The starting design was a 69-residue minibinder modelled against a STAS domain-containing protein from Bacillales. It lay with its first helix across the target, while its third helix and tail supplied further contacts. All structures and binding effects here are model predictions, and experiments might show otherwise.

Target sequence: MEELSAPIIPSIVPDTILVPITGVLSVERFMLIQEKIVRRIADNNVYTAILDFTDISTLEVENNMGYESLSRQINELVNILSLMGTETIFVGFSSTFAQQLILSNVADFSQIRVYINFRAALQYLLEQKGLEIVEKK

Starting binder sequence: NNPKFKTSYQQKLLAIVELLLRRFLSHAQEGDEDYARRYEEAKETHEKAVEEGSEELLLQAIAMWDELD

A model of the two together, with the target as the first chain:
């Protein structure tokens, strides 16, 4: 059961989780990942979730769940987490993956936040956290 | 939604270019001079595509982003 989902790793940035996704995605596996993330947020103060797609094969997505299903599920995840007060950040999208995702997409992806890798996402979060602390004072 | 790009396909190409720009923006600071020049060339092509409403330039920008990957 947990082998079908993905691990959720606390980040060194407070209130941030990292979700490295490896192996083959299916509609069922994505739903299990989503359920695990939602449960973690419900149990903890999580303001940011970083989903790492670095190890996801573009060919395997095409041969399994397909990009239309994946784009819909990504959009649903972002919307659900947003309603819970959690920002979703994606890292590890290859150029080809991003093209396939958007070309197959029936939903609006204009607002998703992406960075090339985890380090870039951390830089954004550190700047955002510092700015929020300074402005509140 | 850019009024110069009227078809669903053209709007998807624009969305791809905008996402790739955001994706590579954070990487531009790593000090590789050749990478930084190619990043700026792709960004310039993107900006010209938007200004002119050119599908051809959108496709060109996507190809340039592909090479950076």
């Amino acid at each position: 059961m947990e082998e079908l989902s993905a691990p959720i790793i606390p980040s060194i940035v407070p209130d941030t989780i990292l979700v490295p996704i490896t192996g083959v995605l299916s509609v069922e596996r994505f739903m299990l990942i989503q359920e695990k993330i939602v449960r973690r947020i419900a149990d903890n103060n999580v303001y940011t979730a970083i989903l790492d797609f670095t190890d996801i094969s573009t060919l395997e997505v095409e041969n399994n769940m397909g990009y239309e299903s994946l784009s819909r599920q990504i959009n649903e995840l972002v919307n659900i987490l947003s309603l819970m007060g959690t920002e979703t950040i994606f890292v590890g999208f290859s150029s080809t993956f991003a093209q396939q995702l958007i070309l197959s997409n029936v939903a609006d992806f204009s607002q998703i936040r992406v960075y090339i890798n985890f380090r870039a996402a951390l830089q954004y979060l550190l700047e955002q956290k510092g700015l929020e602390i300074v402005e509140k004072k | 939604n850019n009024p110069k790009f009227k078809t669903s396909y053209q709007q998807k190409l624009l969305a791809i270019v905008e996402l790739l720009l955001r994706r590579f923006l954070s990487h531009a600071q790593e000090g590789d001079e050749d990478y930084a020049r190619r990043y700026e060339e792709a960004k310039e092509t993107h900006e010209k595509a938007v200004e002119e409403g050119s599908e051809e330039l959108l496709l060109q920008a996507i190809a340039m982003w592909d090479e950076l990957d």

Along helix 1, binder K12, I16 and L19 faced the patch around target I102 and L103, and binder R22 through H27 ran beside target I112 through I116. Binder I62, D66 and D69 gathered around target S95 and Q99.

The first step changed binder L to A at position 19, in helix 1, and the predicted verdict was reduced binding. The leucine had rested against target I102 and V114, and with alanine the binder could not be placed reliably. A methyl group was probably too short to reach this hydrophobic patch. The starting sequence remained the working design.

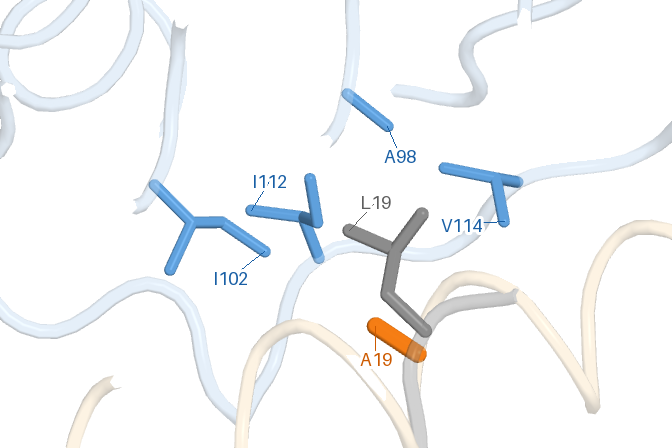
L to A at position 19, overlaid on the earlier pose, with the old side chain gray, the new one orange, and target A98, I102, I112 and V114 blue. Throughout, dashed lines are the polar contacts of just the one model drawn; the discussion ignores those that don't recur across predictions.

Provided the binder carried D to N at position 66, in helix 3, its hold was expected to loosen. The aspartate had hydrogen bonded to target S95 and Q99, whereas the variant's binding mode was uncertain. Asparagine is similar in size but uncharged, and trades an acceptor oxygen for a donor, which may have suited those partners less well. D66 stayed.

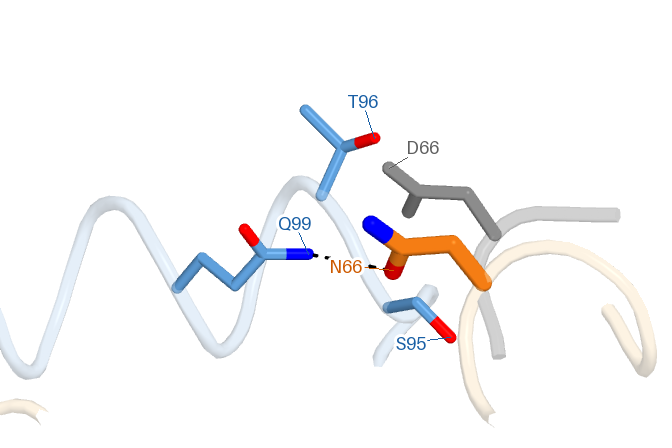
D to N at position 66, beside target S95, T96 and Q99.

With K to L at position 12 in place, in helix 1, the target was predicted to be engaged worse than by the working design. The lysine had leaned on target L103 and hydrogen bonded to its backbone. Leucine offers the nonpolar surface without the donor, a possible reason why no dependable pose emerged. The mutation was dropped.

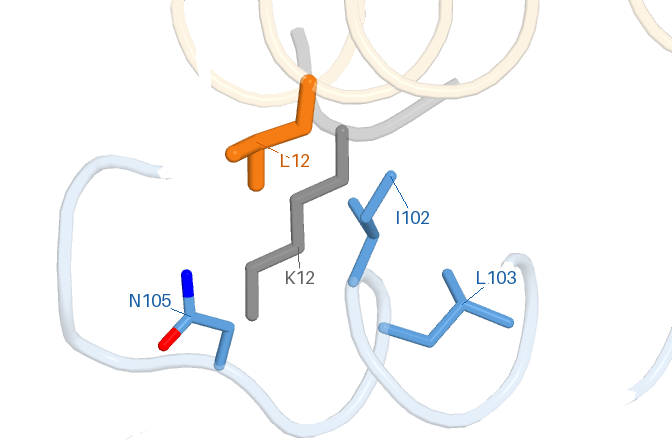
K to L at position 12, overlaid on the earlier pose near target I102, L103 and N105.

After L to S at position 19, the modelled binder held on more loosely than the working design. Its position on the target was unresolved. Serine is short and polar, so it presumably could not cover target I102 and V114 as leucine had. L19 was retained.

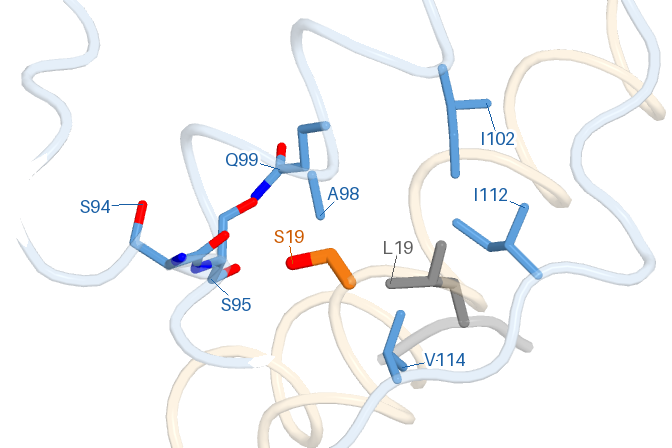
L to S at position 19, overlaid on the earlier pose near target A98, I102, I112 and V114.

The computed verdict on H to F at position 27, late in helix 1, was essentially unchanged binding. Either ring lay against target I116, suggesting that the histidine's nitrogens mattered little there. Binder S26 lost its contact with target Y115 at no evident net cost. The working design kept H27.

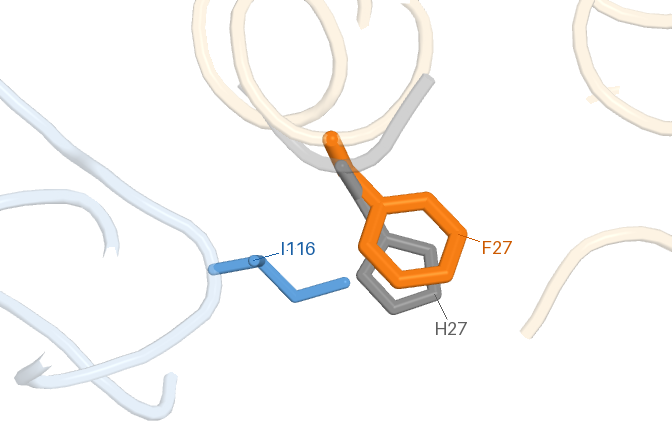
H to F at position 27, next to target I116.

Provided D to G at position 66 was present, the predicted hold weakened. Glycine removed the side chain that had bonded to target S95 and Q99, and it also tends to destabilize helices. Either could have contributed, but the complex was too uncertain to tell. Glycine was not adopted.

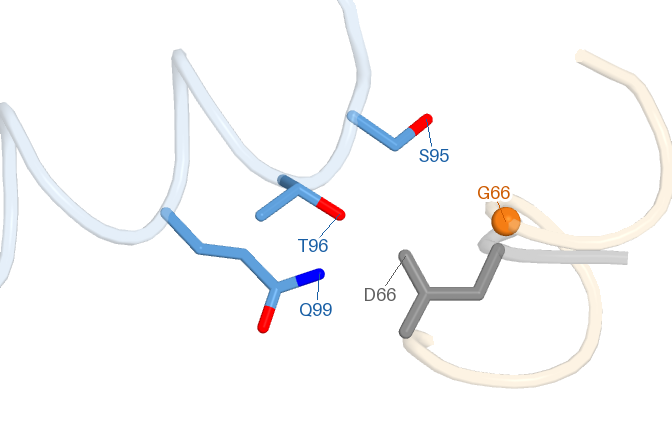
D to G at position 66, with target S95, T96 and Q99.

With L to M at position 19 in place, the modelled target was engaged about as well as by the working design. Methionine preserved the contacts with target I102 and V114 and also reached A98 and F109. Binder R23 gained a backbone hydrogen bond with target I116, while binder S26 left target Y115. Another sizeable hydrophobic residue thus seemed acceptable, but its wider reach brought no clear advantage, and leucine stayed.

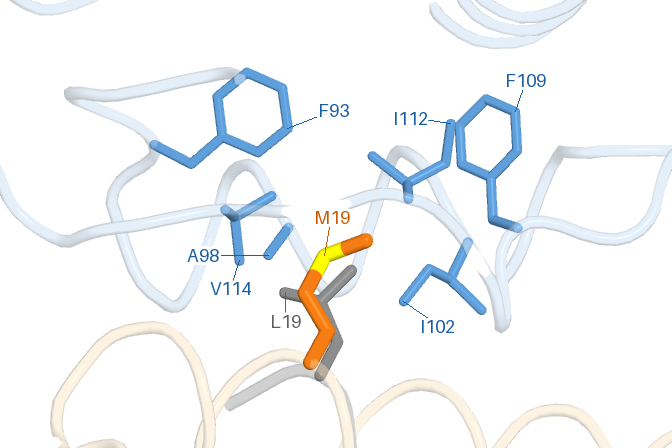
L to M at position 19, among target A98, I102, F109 and V114.

After D to H at position 66, the binder was predicted to grip less tightly than the working design. No trustworthy arrangement was obtained. The bulkier, mostly neutral ring may have been unable to reproduce the aspartate's hydrogen bond geometry with target S95 and Q99. The mutation was set aside.

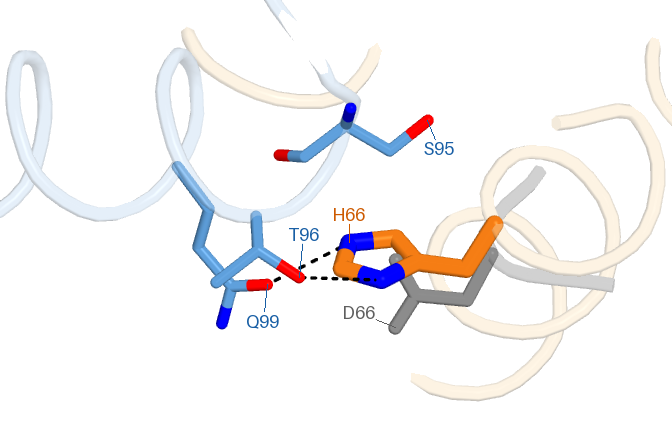
D to H at position 66, near target S95, T96 and Q99.

For K to F at position 12, the predicted verdict was weaker binding. The variant's placement was doubtful, as it had been with leucine. Neither side chain can donate a hydrogen bond to the backbone of target L103, which suggested that the lysine's amino group mattered. K12 was kept.

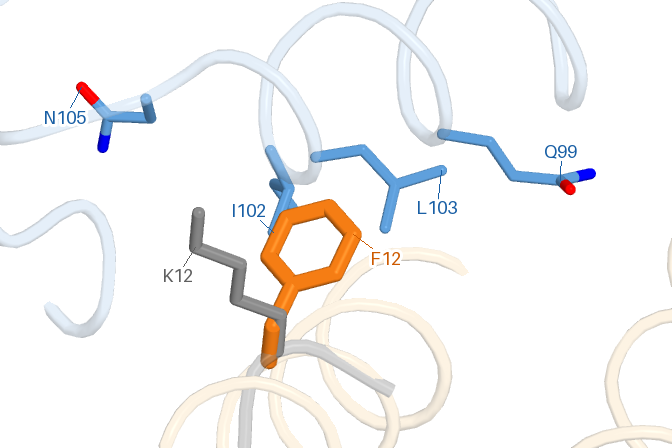
K to F at position 12, overlaid on the earlier pose near target Q99, I102, L103 and N105.

Provided helix 1 carried R to P at position 23, the binder's hold was expected to slacken. The arginine had hydrogen bonded to the backbone of target F93 and touched target S94 and I116, but the proline variant had no well-defined pose. Proline lacks a backbone NH and probably disturbed the main binding helix. It was not carried forward.

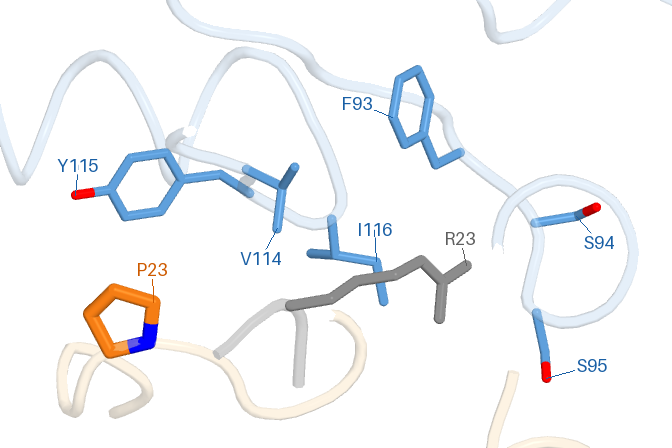
R to P at position 23, overlaid on the earlier pose near target F93, S94 and I116.

With R to T at position 23 in place, the target was predicted to be engaged better than by the working design. The arginine's contacts gave way to a hydrogen bond between the backbones of binder T23 and target I116, and binder S26 no longer met target Y115. A compact side chain may have let the helix settle more comfortably against the target's main chain. T23 entered the working design.

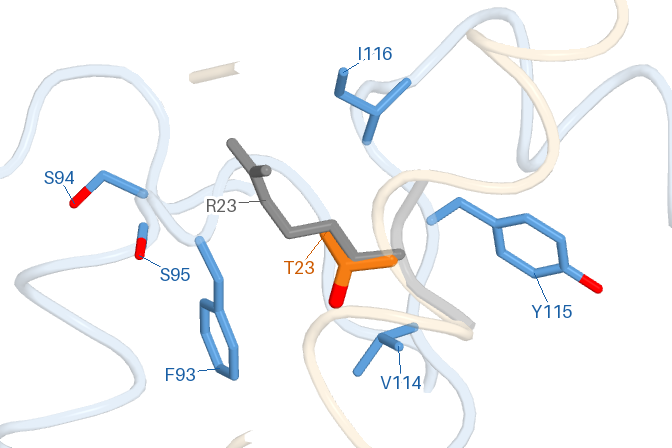
R to T at position 23, beside target F93, S94, Y115 and I116.

After I to K at position 16, in helix 1, the modelled binder held on far more loosely than the working design. The isoleucine had nestled against target Q99, I102 and L103, and with lysine no convincing complex formed. Burying a charge against this largely nonpolar surface was the likely penalty. I16 remained.

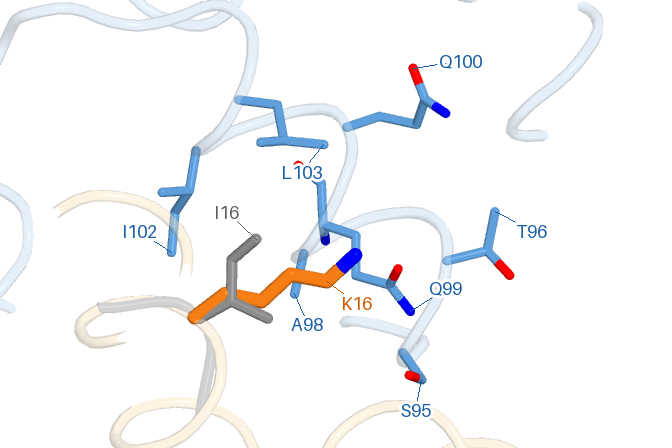
I to K at position 16, overlaid on the earlier pose near target Q99, I102 and L103.

The computed verdict on T to W at position 23 was greatly reduced binding. With threonine, the binder's backbone had been close enough to bond with that of target I116. The large indole probably could not fit at that spacing, although the pose was too unreliable to confirm a clash. Threonine stayed.

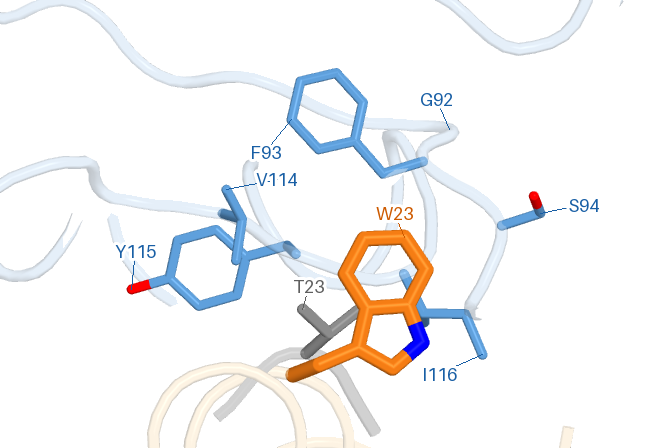
T to W at position 23, with target F93, V114, Y115 and I116.

Provided W to F at position 65 was present, in helix 3, the binder's hold was predicted to tighten. Both rings only grazed target S95, so direct contact did not explain the gain. Elsewhere, binder L19 picked up target A98, and binder R22 gained a hydrogen bond to the backbone of target F109. The smaller ring may have acted indirectly, by adjusting how the binder's helices sat together. F65 joined T23 in the working design.

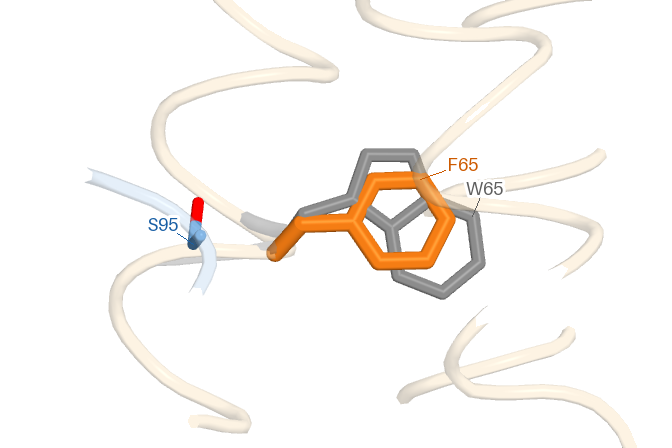
W to F at position 65, near target S95.

With H to K at position 27 in place, predicted engagement roughly matched that of the working design. The histidine had rested on target I116, which lysine only brushed. Together with the phenylalanine result, this suggested a tolerant position that contributed little. H27 was left in place.

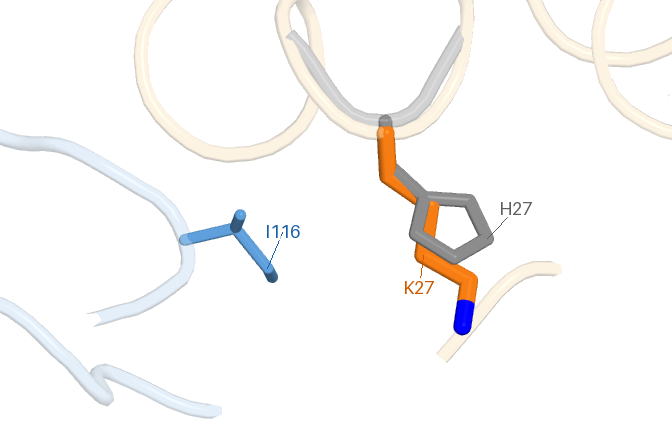
H to K at position 27, beside target I116.

After D to S at position 66, the binder was expected to hold on more loosely than the working design. Serine kept the hydrogen bond to target S95 but lost the one to Q99, and binder F24 lost a contact it had by then made with target S95. Bonding to S95 alone appeared insufficient, and aspartate was retained.

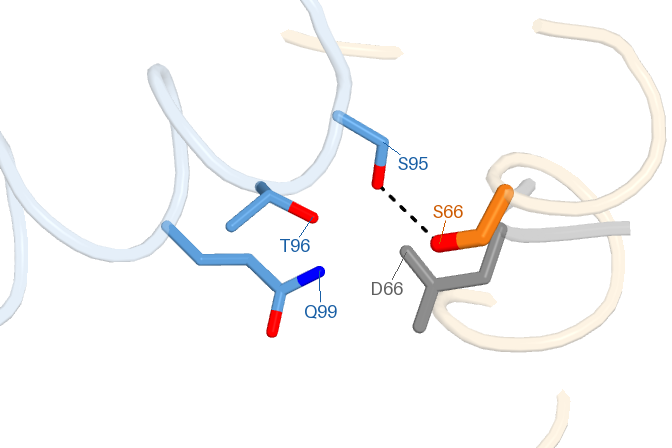
D to S at position 66, with target S95, T96 and Q99.

The modelled verdict on F to Y at position 24, in helix 1, was reduced binding. The phenylalanine had lain against target S95 and I116. Tyrosine still met I116 but replaced the packing at S95 with a hydrogen bond to its backbone. That bond may not have repaid the cost of stripping water from the hydroxyl and making room for it. F24 stayed.

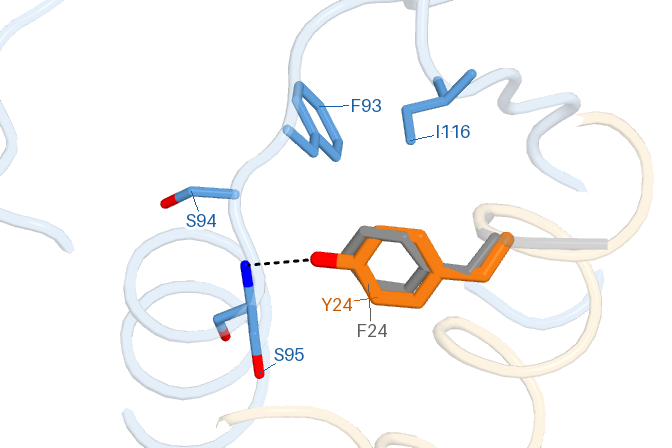
F to Y at position 24, among target F93, S94, S95 and I116.

Provided D to T at position 66 was present, the predicted hold stayed about the same. Threonine hydrogen bonded to target S95 and Q99 and also pressed against S95, so a negative charge seemed dispensable if those bonds survived. Binder E30 gained a hydrogen bond to target Q123, while binder L19, R22 and F24 lost their respective contacts with target A98, F109 and S95. The changes may have cancelled out, and D66 was kept.

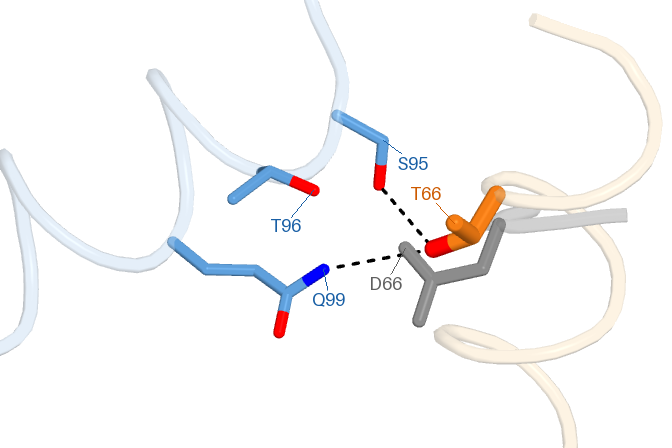
D to T at position 66, near target S95, T96 and Q99.

With T to I at position 23 in place, the target was predicted to be engaged better than by the working design. The backbone hydrogen bond with target I116 persisted, and the side chain now reached target F93 and V114. Isoleucine is beta-branched like threonine but wholly nonpolar, and it plausibly filled the space without the bulk of tryptophan. The mutation was adopted.

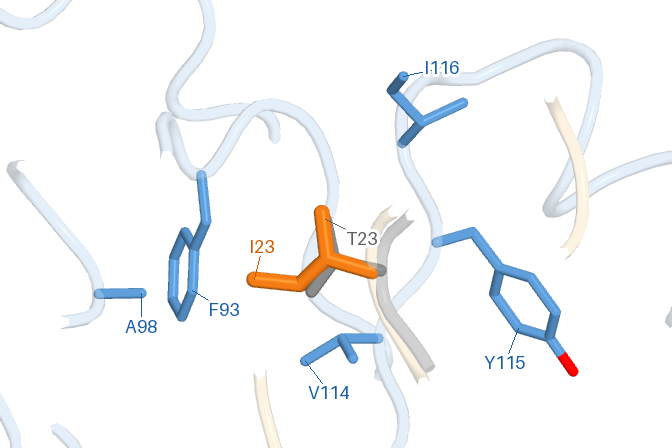
T to I at position 23, beside target F93, V114 and I116.

The best design overall combined R to I at position 23 with W to F at position 65. It was predicted to bind far better than the start, and its interface was modelled with confidence.

Final binder sequence: NNPKFKTSYQQKLLAIVELLLRIFLSHAQEGDEDYARRYEEAKETHEKAVEEGSEELLLQAIAMFDELD

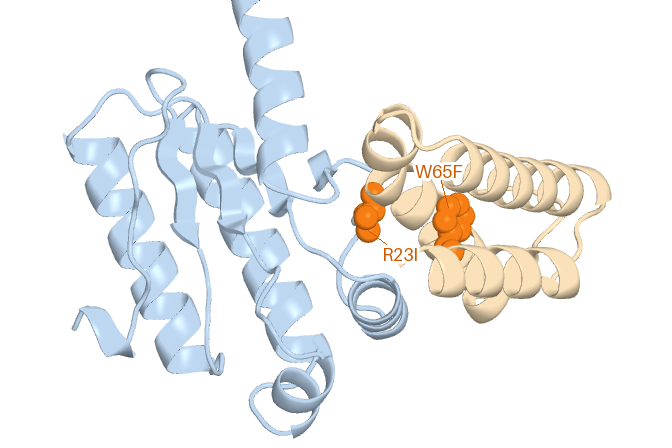
The final complex, with the target pale blue, the binder pale orange, and the changed side chains I23 and F65 as orange spheres.

Taken together, the predictions favored a hydrophobic face on helix 1, with binder I16 against target I102 and L103, and leucine or methionine at position 19 spanning target I102 and V114. Position 23 did best with a compact, branched, nonpolar side chain on target F93 and V114, its backbone bonded to target I116. Phenylalanine was preferred to tyrosine at position 24 and to tryptophan at position 65, while position 27 was permissive.

Around that core, the predictions favored lysine at position 12, which in the final model bonded to target N105 and the backbone of L103, and aspartate or threonine at position 66, bridging target S95 and Q99. Binder R22 bonded to the target backbone at F109, S110 and I112, though it was never varied. The choices predicted to weaken binding were leucine or phenylalanine at 12, lysine at 16, small residues at 19, proline or tryptophan at 23, and asparagine, glycine, histidine or serine at 66.